# Designing an antibody Fv against the TrkA RCK domain

The target was the N-terminal RCK domain of the Trk system potassium uptake protein TrkA from Azorhizobium caulinodans.

Target sequence: AKRIIIGGGGNIGLYVAQELEKRNAAARIKVVESNRERAQAIAEGLSRSVVLHGDSLAREILDEAGVADSDTMIALTNDDRVNILSCLLAKQLGAQRILALVNEQGYAGFAHGLGIDAYV

Starting Fv, numbered sequentially along each chain: VH: EVQLVQSGAEVKKPGSSVKVSCKASGGTFSRYGISWVRQAPGQGLEWMGGIIPFFDKINYAQKFQGRVTITADESTSTAYMELSSLRSEDTAVYYCARLNLPTLELDIWGQGTLVTVSS VL: NFMLTQPHSVSESPGKTVTISCTRSSGNIGSLYFYWYQQRPGSAPTTVIYRNDQRPSGVPDRFSGSIDSSSNSASLTISGLKTEDEADYYCQSFDLLDFIGVFGGGTKLTVL

In silico complex, binder last:
Amino acid sequence: AKRIIIGGGGNIGLYVAQELEKRNAAARIKVVESNRERAQAIAEGLSRSVVLHGDSLAREILDEAGVADSDTMIALTNDDRVNILSCLLAKQLGAQRILALVNEQGYAGFAHGLGIDAYV
Amino acid sequence: EVQLVQSGAEVKKPGSSVKVSCKASGGTFSRYGISWVRQAPGQGLEWMGGIIPFFDKINYAQKFQGRVTITADESTSTAYMELSSLRSEDTAVYYCARLNLPTLELDIWGQGTLVTVSS
Amino acid sequence: NFMLTQPHSVSESPGKTVTISCTRSSGNIGSLYFYWYQQRPGSAPTTVIYRNDQRPSGVPDRFSGSIDSSSNSASLTISGLKTEDEADYYCQSFDLLDFIGVFGGGTKLTVL
Repeated sequence: AKRIIIGGGGNIGLYVAQELEKRNAAARIKVVESNRERAQAIAEGLSRSVVLHGDSLAREILDEAGVADSDTMIALTNDDRVNILSCLLAKQLGAQRILALVNEQGYAGFAHGLGIDAYV
Repeated sequence: EVQLVQSGAEVKKPGSSVKVSCKASGGTFSRYGISWVRQAPGQGLEWMGGIIPFFDKINYAQKFQGRVTITADESTSTAYMELSSLRSEDTAVYYCARLNLPTLELDIWGQGTLVTVSS
Repeated sequence: NFMLTQPHSVSESPGKTVTISCTRSSGNIGSLYFYWYQQRPGSAPTTVIYRNDQRPSGVPDRFSGSIDSSSNSASLTISGLKTEDEADYYCQSFDLLDFIGVFGGGTKLTVL
């Protein structure tokens, strides 16, 4: 079973979590969302995923999410720098794969140089 | 090739401040971190603090908290370390070193700046 | 935060092998990467090992690094010692999350 951590519970993060639930019944999904109201809202839109209210850059939240034992960390916030940094932190903690959404094309090369699978 | 060039040696009185500059050449400054490391005569290396401009990350070793300020000017590719309330035990060579973000290695070091604190 | 403890000095004869230890005071040794720096008198430090066991280009393969969970330590091993290896050696680690670097106290290697 794959253990997947999603940073950011906006429209993209929710969509990706829902698609993973639908397509992979054995996936264990946790979504980290910094906005309390959005964390509550997206929990209602997910059937099996755990939603954590917190900062994806905080040690306490990364530990609670179980990043050290995760197969994949996917950073899907609307902030490219947060996405890149949270992936670096996840890799240092032990995540096997790190993927990030980047909106700025110039950041994709930087992210790839850091070992992040970056998607524009 | 990237080089870090530091400002020249300084002689300071106790109670004053010193500001050491570290100019990066030959590369993008904002995509690396800069650490400041000092070495008193006959002593070991001591990490003082660092900055990663791209992430707006700054932190200081607890020993120097409240006396050290690290800044960066991306337009000139220059980092600064300011140490205040100087004491004789602050006499040391002060290095800047680049934090390579892929590896987290301090991979390029400046030549060092001797700061002497004497009355 | 944590401390890194190294022996103050080690010595060994040319051609022999020396190992320099670096013990982490708290937390698991494997949670962070370790780096080793060589410093000769009057010079800035240079890297001999990064990310526990990797050698930069130009560093001879007689330098190796390792991690030992049971003793909570990192080690630098230098085989086939040469007189030019005489230097101070520092271990270092960096916690990106807290953005804190920590150096060991340094080890003077004497090659007799």

All structures and binding effects described here were predicted by computation, and none was measured.

## Candidate 1: H:F54G

The heavy-chain change H:F54G was predicted to destabilize the complex severely. In the starting design, the first template, this CDR-H2 phenylalanine lay against target residues R81, I84, Y107 and F110, and its backbone hydrogen-bonded to R81. (Binder residues carry H: or L:, and target residues have no prefix.) With glycine the Fv could not be placed reliably, probably because nothing remained to cover that largely nonpolar patch.

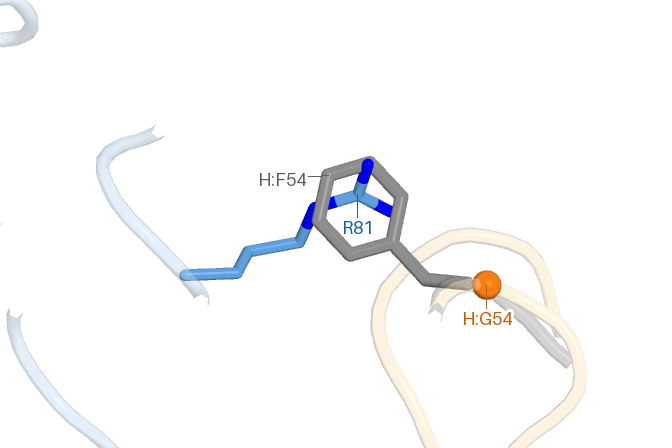
H:F54G near target R81, with the old binder laid onto the new pose, the old side chain in gray, the new residue in orange and the target in blue. Throughout, dashed lines are the polar contacts of just the one model drawn; only those that persist from model to model count as bonds in the text.

## Candidate 2: L:L97V/L:D98T

A large loss of affinity was expected from L:L97V/L:D98T. In CDR-L3, L:L97 had rested on R59 and L89, while L:D98 formed a salt bridge with R59. The candidate had no dependable binding pose. Either the shorter hydrophobic side chain or the missing charge could have been responsible.

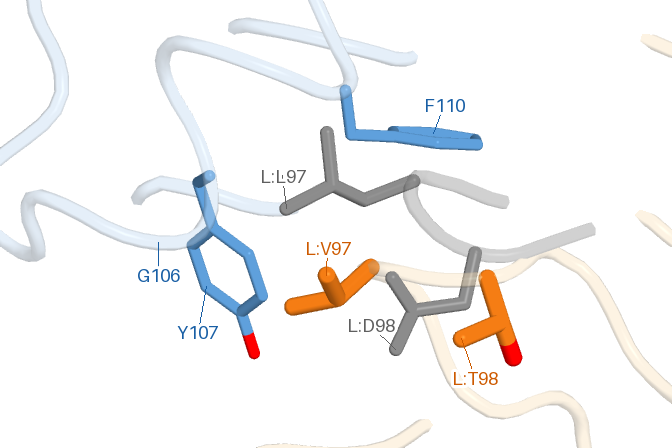
L:L97V/L:D98T with target G106, Y107 and F110, the old binder overlaid on the new pose.

## Candidate 3: H:F54I/L:L32T

H:F54I/L:L32T was predicted, with some doubt, to destabilize the complex. The Fv adopted a different pose, in which H:I54 met K91 instead of the patch around I84. L:L32 had grazed Q92, whereas L:T32 lightly touched R81, Y107 and F110. Losing the aromatic ring may have released the original orientation, although the two changes were not separated.

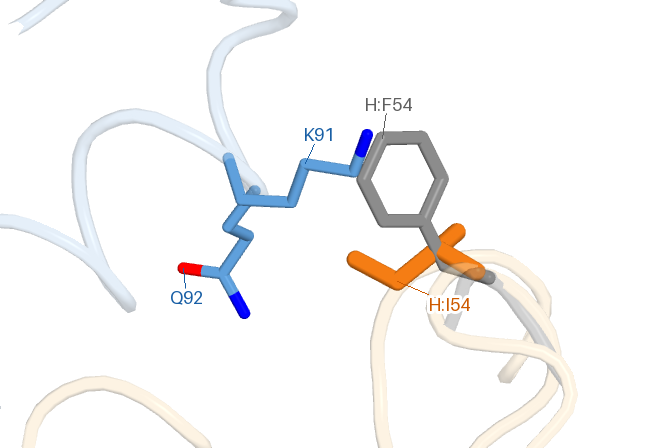
H:F54I with target K91 and Q92, the old binder overlaid on the new pose.

## Candidate 4: L:L96M/L:L97T

Together, L:L96M/L:L97T were expected to reduce affinity sharply. L:L96 had contacted L88 and L89 and made a backbone hydrogen bond to Q92, with L:L97 beside it on R59 and L89. No reliable pose remained. A flexible methionine and a small, polar threonine plausibly made a poorer cover for the target's helical leucines.

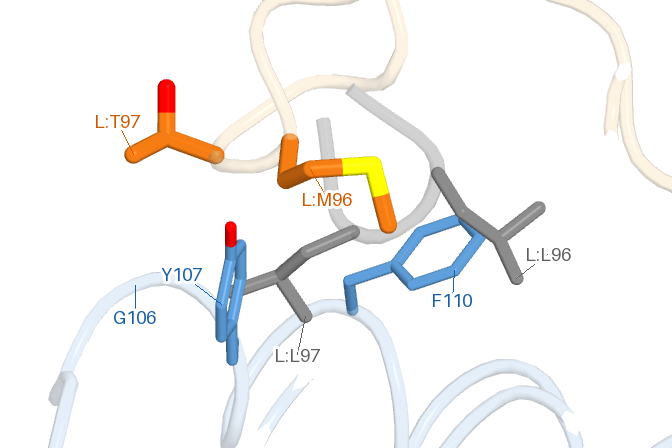
L:L96M/L:L97T with target G106, Y107 and F110, the old binder overlaid on the new pose.

## Candidate 5: L:L96H

On its own, L:L96H was predicted to destabilize the complex greatly. The leucine's fit against L88 and L89 gave way to an uncertain placement of the whole Fv. Histidine is flat and polar, so the result suggested that this site preferred an aliphatic partner.

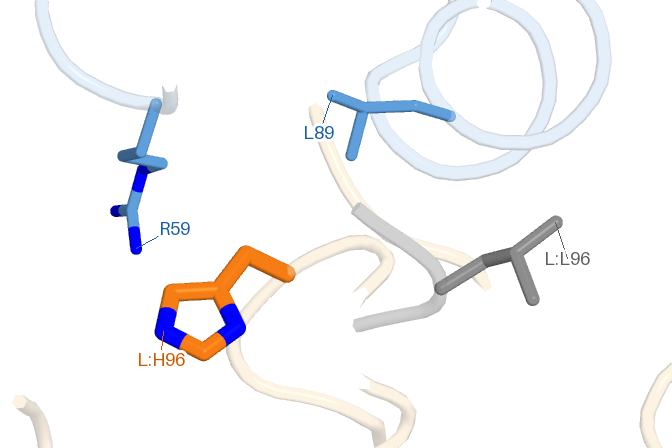
L:L96H with target R59 and L89, the old binder overlaid on the new pose.

## Candidate 6: H:R31L/H:L101W

H:R31L/H:L101W was expected to reduce affinity substantially. H:R31 in CDR-H1 had leaned on F110, and H:L101 in CDR-H3 had brushed F110 and L114. The new complex could not be modelled with confidence. Tryptophan may have been too bulky, or leucine a poor substitute for the long arginine, but the contacts could not settle which.

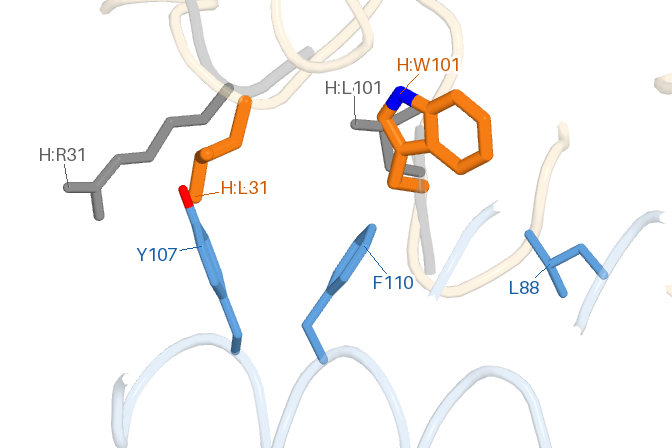
H:R31L/H:L101W with target L88, Y107 and F110, the old binder overlaid on the new pose.

## Candidate 7: L:L97W

Predicted affinity was essentially unchanged by L:L97W, and the template was kept. Tryptophan retained the leucine's contacts with R59 and L89 and also reached A58, L62 and L93. Elsewhere, H:F55 gained contact with R81 and H:L101 with F110.

The neighbors in CDR-L3 fared less well: L:F94 lost its backbone hydrogen bond to Q92, L:D95 its salt bridge with R59, and L:L96 its contact with L88. The large indole may have disturbed its loop enough to cancel the gains.

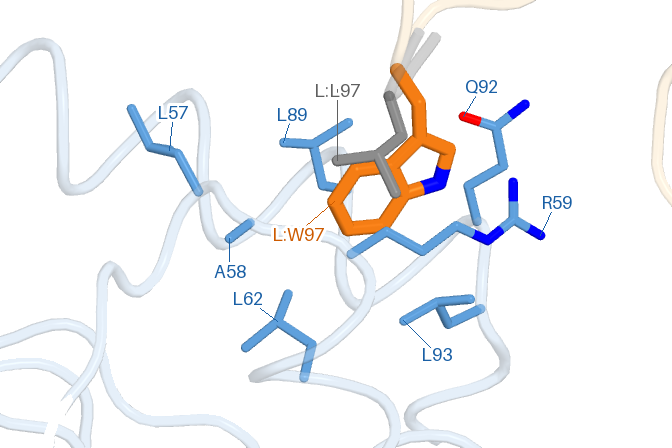
L:L97W among target A58, R59, L62, L89 and L93.

## Candidate 8: H:F54L

H:F54L was predicted to destabilize the complex strongly. Where phenylalanine had spanned R81, I84, Y107 and F110, leucine gave no trustworthy pose. Hydrophobicity alone thus seemed insufficient, perhaps because a flat ring fits better against an arginine and two aromatic side chains.

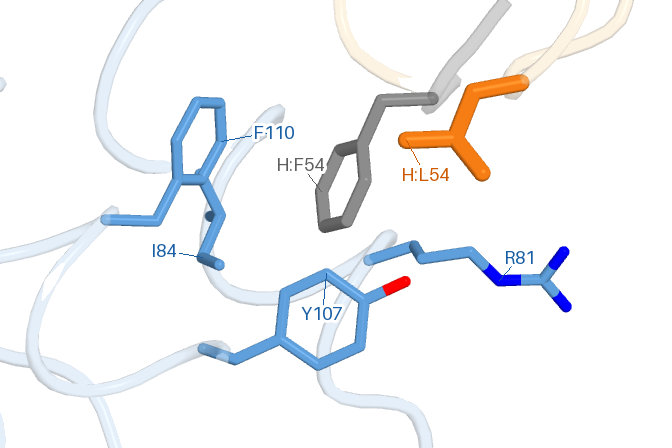
H:F54L with target R81, I84, Y107 and F110.

## Candidate 9: L:L97F

L:L97F was expected to enhance affinity greatly, and this candidate became the template. Leucine had reached only R59 and L89, while phenylalanine added L57, A58, L62, Q92 and L93. L:D95 gained a hydrogen bond to Q92 as the L:F94 backbone lost one.

The ring appeared to fill a leucine-rich pocket that had been only partly occupied. Unlike tryptophan, it did so without costing the L:D95 salt bridge or the contact of L:L96 with L88.

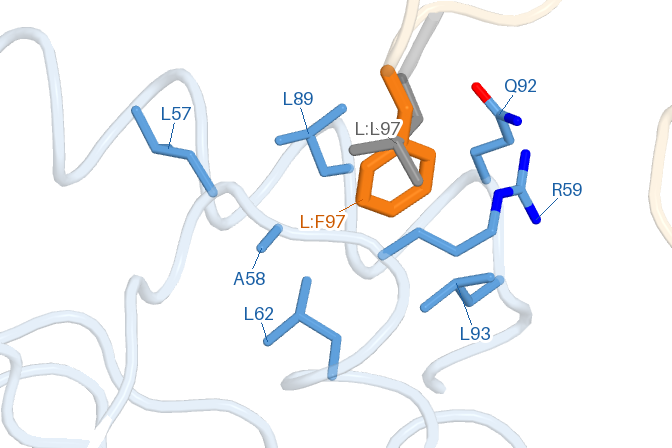
L:L97F among target L57, A58, R59, L62, L89, Q92 and L93.

## Candidate 10: H:R31Y/H:E105A

H:R31Y/H:E105A was predicted to stabilize the complex slightly, and both changes were carried forward. Tyrosine lay against F110 as arginine had, neither H:E105 nor H:A105 touched the target consistently, and H:L104 drew back from Q92. An aromatic partner may have suited F110, but the contacts did not reveal which change helped.

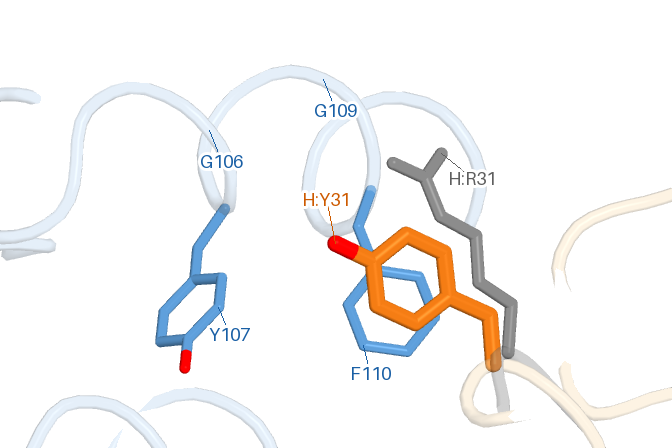
H:R31Y beside target G106, Y107, G109 and F110.

## Candidate 11: H:L104Q/L:F97M

With H:L104Q/L:F97M, affinity was expected to stay about level, so neither change was adopted. H:L104 had only skimmed Q92, and glutamine made no lasting contact. L:M97 kept R59, L89 and L93, gave up A58 and L62, and met Q92 through a backbone hydrogen bond.

Meanwhile, H:Y31 reached Y107 and L:D98 formed a salt bridge with R59. These gains may have offset the methionine's less complete filling of the pocket.

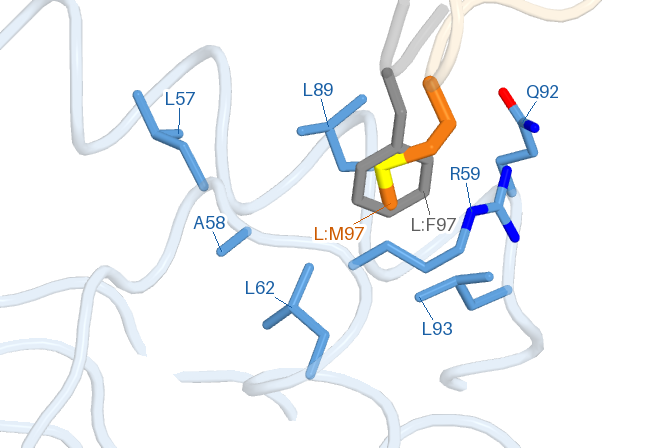
L:F97M among target A58, R59, L62, L89, Q92 and L93.

## Candidate 12: L:Y33L

A slight enhancement of affinity was expected from L:Y33L, which joined the template. Both the old and the new CDR-L1 side chain rested on Q92, so the contacts offered no clear explanation.

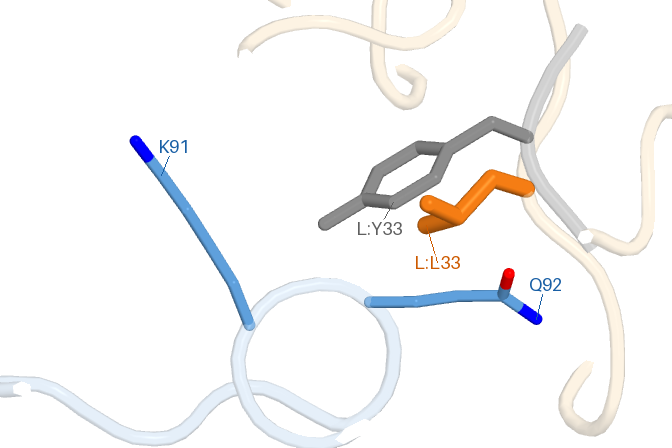
L:Y33L beside target K91 and Q92.

## Candidate 13: H:L101Y/L:D95Y

The pair H:L101Y/L:D95Y was predicted to destabilize the complex markedly. H:Y101 kept F110 and added L114. L:Y95 touched and hydrogen-bonded to R59, but the aspartate's salt bridge with R59 and hydrogen bond to Q92 were gone. Although L:F94 regained its backbone bond to Q92, H:F55 lost R81, L:L33 lost Q92 and L:F97 lost L57.

Removing the negative charge beside R59 was a plausible cause. However, this was also the second unfavorable pair to include an aromatic replacement for H:L101.

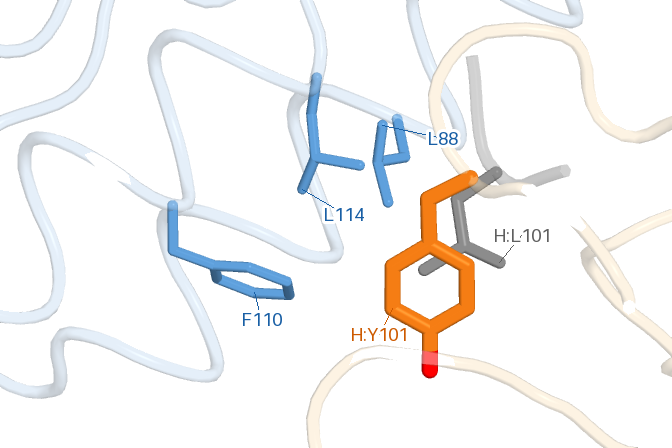
H:L101Y with target L88, F110 and L114.

## Candidate 14: H:F54Y/L:F97Y

H:F54Y/L:F97Y was expected to reduce affinity by a wide margin. H:Y54 covered the same patch as phenylalanine but lacked the backbone hydrogen bond to R81. L:Y97 hydrogen-bonded to the backbone of L57 and R59 while losing L62, Q92 and L93. Elsewhere, H:Y31 gained Y107, and R81 exchanged its contact with H:F55 for a salt bridge with H:D56.

The hydroxyl of L:Y97 may have drawn its ring away from the nonpolar pocket, though this pair alone could not establish that.

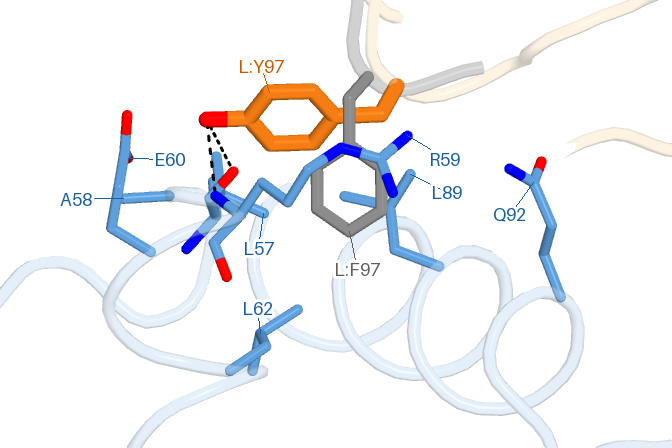
L:F97Y among target L57, A58, R59, L62, L89 and Q92.

## Candidate 15: L:L32I/L:F97L

Reduced affinity was expected for L:L32I/L:F97L. Neither L:L32 nor L:I32 made steady contact, while the restored L:L97 again reached only R59 and L89, making the underfilled pocket the likelier cause.

The L:F94 bond to Q92 and the L:D98 salt bridge with R59 returned, but L:L33 and L:D95 lost Q92, and H:F55 lost R81. L:R51 also came close to the similarly charged K91.

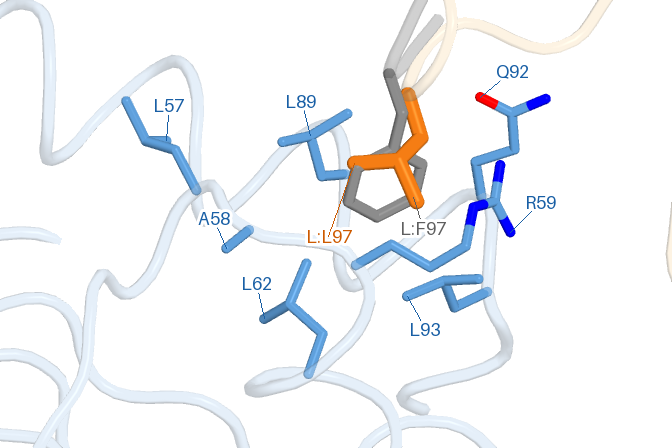
L:F97L among target L57, A58, R59, L62, L89, Q92 and L93.

## Candidate 16: H:F54Y

Alone, H:F54Y was predicted to leave the stability of the complex about the same, and the template stood. Tyrosine preserved the contacts with R81, I84, Y107 and F110, including the backbone hydrogen bond. H:F55 traded its packing against R81 for a backbone hydrogen bond, H:D56 formed a salt bridge with R81, L:R51 met K91, and L:F97 lost L57.

This tolerance pointed to L:F97Y, alone or in combination, as the source of the loss in candidate 14.

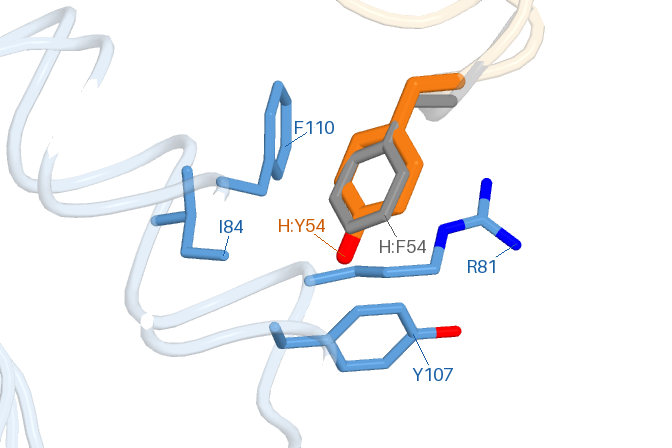
H:F54Y with target R81, I84, Y107 and F110.

## Candidate 17: H:F55M/L:F97W

H:F55M/L:F97W was predicted to destabilize the complex severely. H:F55 had covered R81, I84, L85 and L88, and L:F97 had filled the pocket around L62 and L89. With both replaced, no reliable pose emerged. Tryptophan had earlier only matched leucine, so it probably contributed, but the effect of methionine was not isolated.

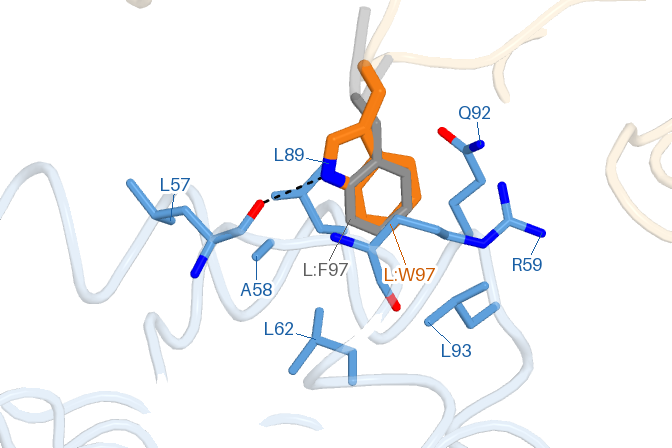
L:F97W among target L57, A58, R59, L62, L89, Q92 and L93.

## The final design and what the target wants

The best design was candidate 12, carrying H:R31Y/H:E105A/L:Y33L/L:L97F. Its interface was modelled with confidence, and it was expected to have much higher affinity than the starting Fv.

Final sequence: VH: EVQLVQSGAEVKKPGSSVKVSCKASGGTFSYYGISWVRQAPGQGLEWMGGIIPFFDKINYAQKFQGRVTITADESTSTAYMELSSLRSEDTAVYYCARLNLPTLALDIWGQGTLVTVSS VL: NFMLTQPHSVSESPGKTVTISCTRSSGNIGSLLFYWYQQRPGSAPTTVIYRNDQRPSGVPDRFSGSIDSSSNSASLTISGLKTEDEADYYCQSFDLFDFIGVFGGGTKLTVL

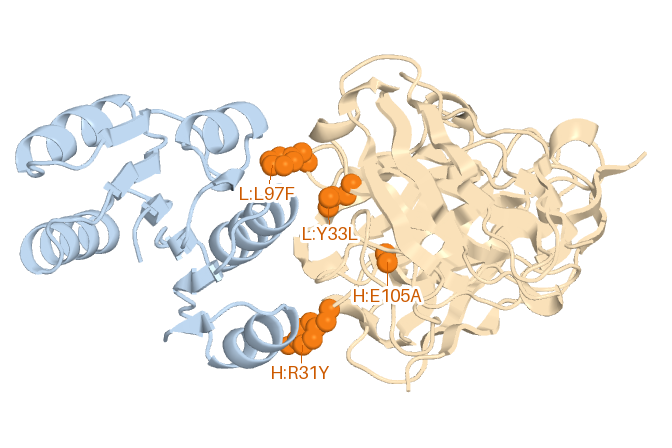
The whole final complex, with the target in pale blue, the binder in pale orange and the side chains that differ from the start as orange spheres.

The predictions favored a hydrophobic interface carried by CDR-H2 and CDR-L3. In CDR-H2, they favored an aromatic ring at H:54, either phenylalanine or tyrosine, against R81, I84, Y107 and F110, with H:F55 extending the cover to L85 and L88. In CDR-L3, they favored leucine at H:F55's light-chain counterpart on L85 and L88, L:96, and phenylalanine at L:97 in the pocket lined by L57, L62, L89 and L93. That phenylalanine gave the only large predicted gain, although methionine was comparable in one paired change.

Around this core, the preferred design kept the acidic L:D95 beside R59 and Q92, H:Y31 and H:L101 on F110, H:P102 on L114, and L:L33 on Q92.

The predictions argued against glycine or aliphatic residues at H:54, histidine at L:96, and leucine or tryptophan in place of L:F97. Small or hydroxyl-bearing residues at L:97, aromatics at H:101, and replacement of H:F55 or the CDR-L3 aspartates also looked unfavorable, though that evidence came only from paired changes.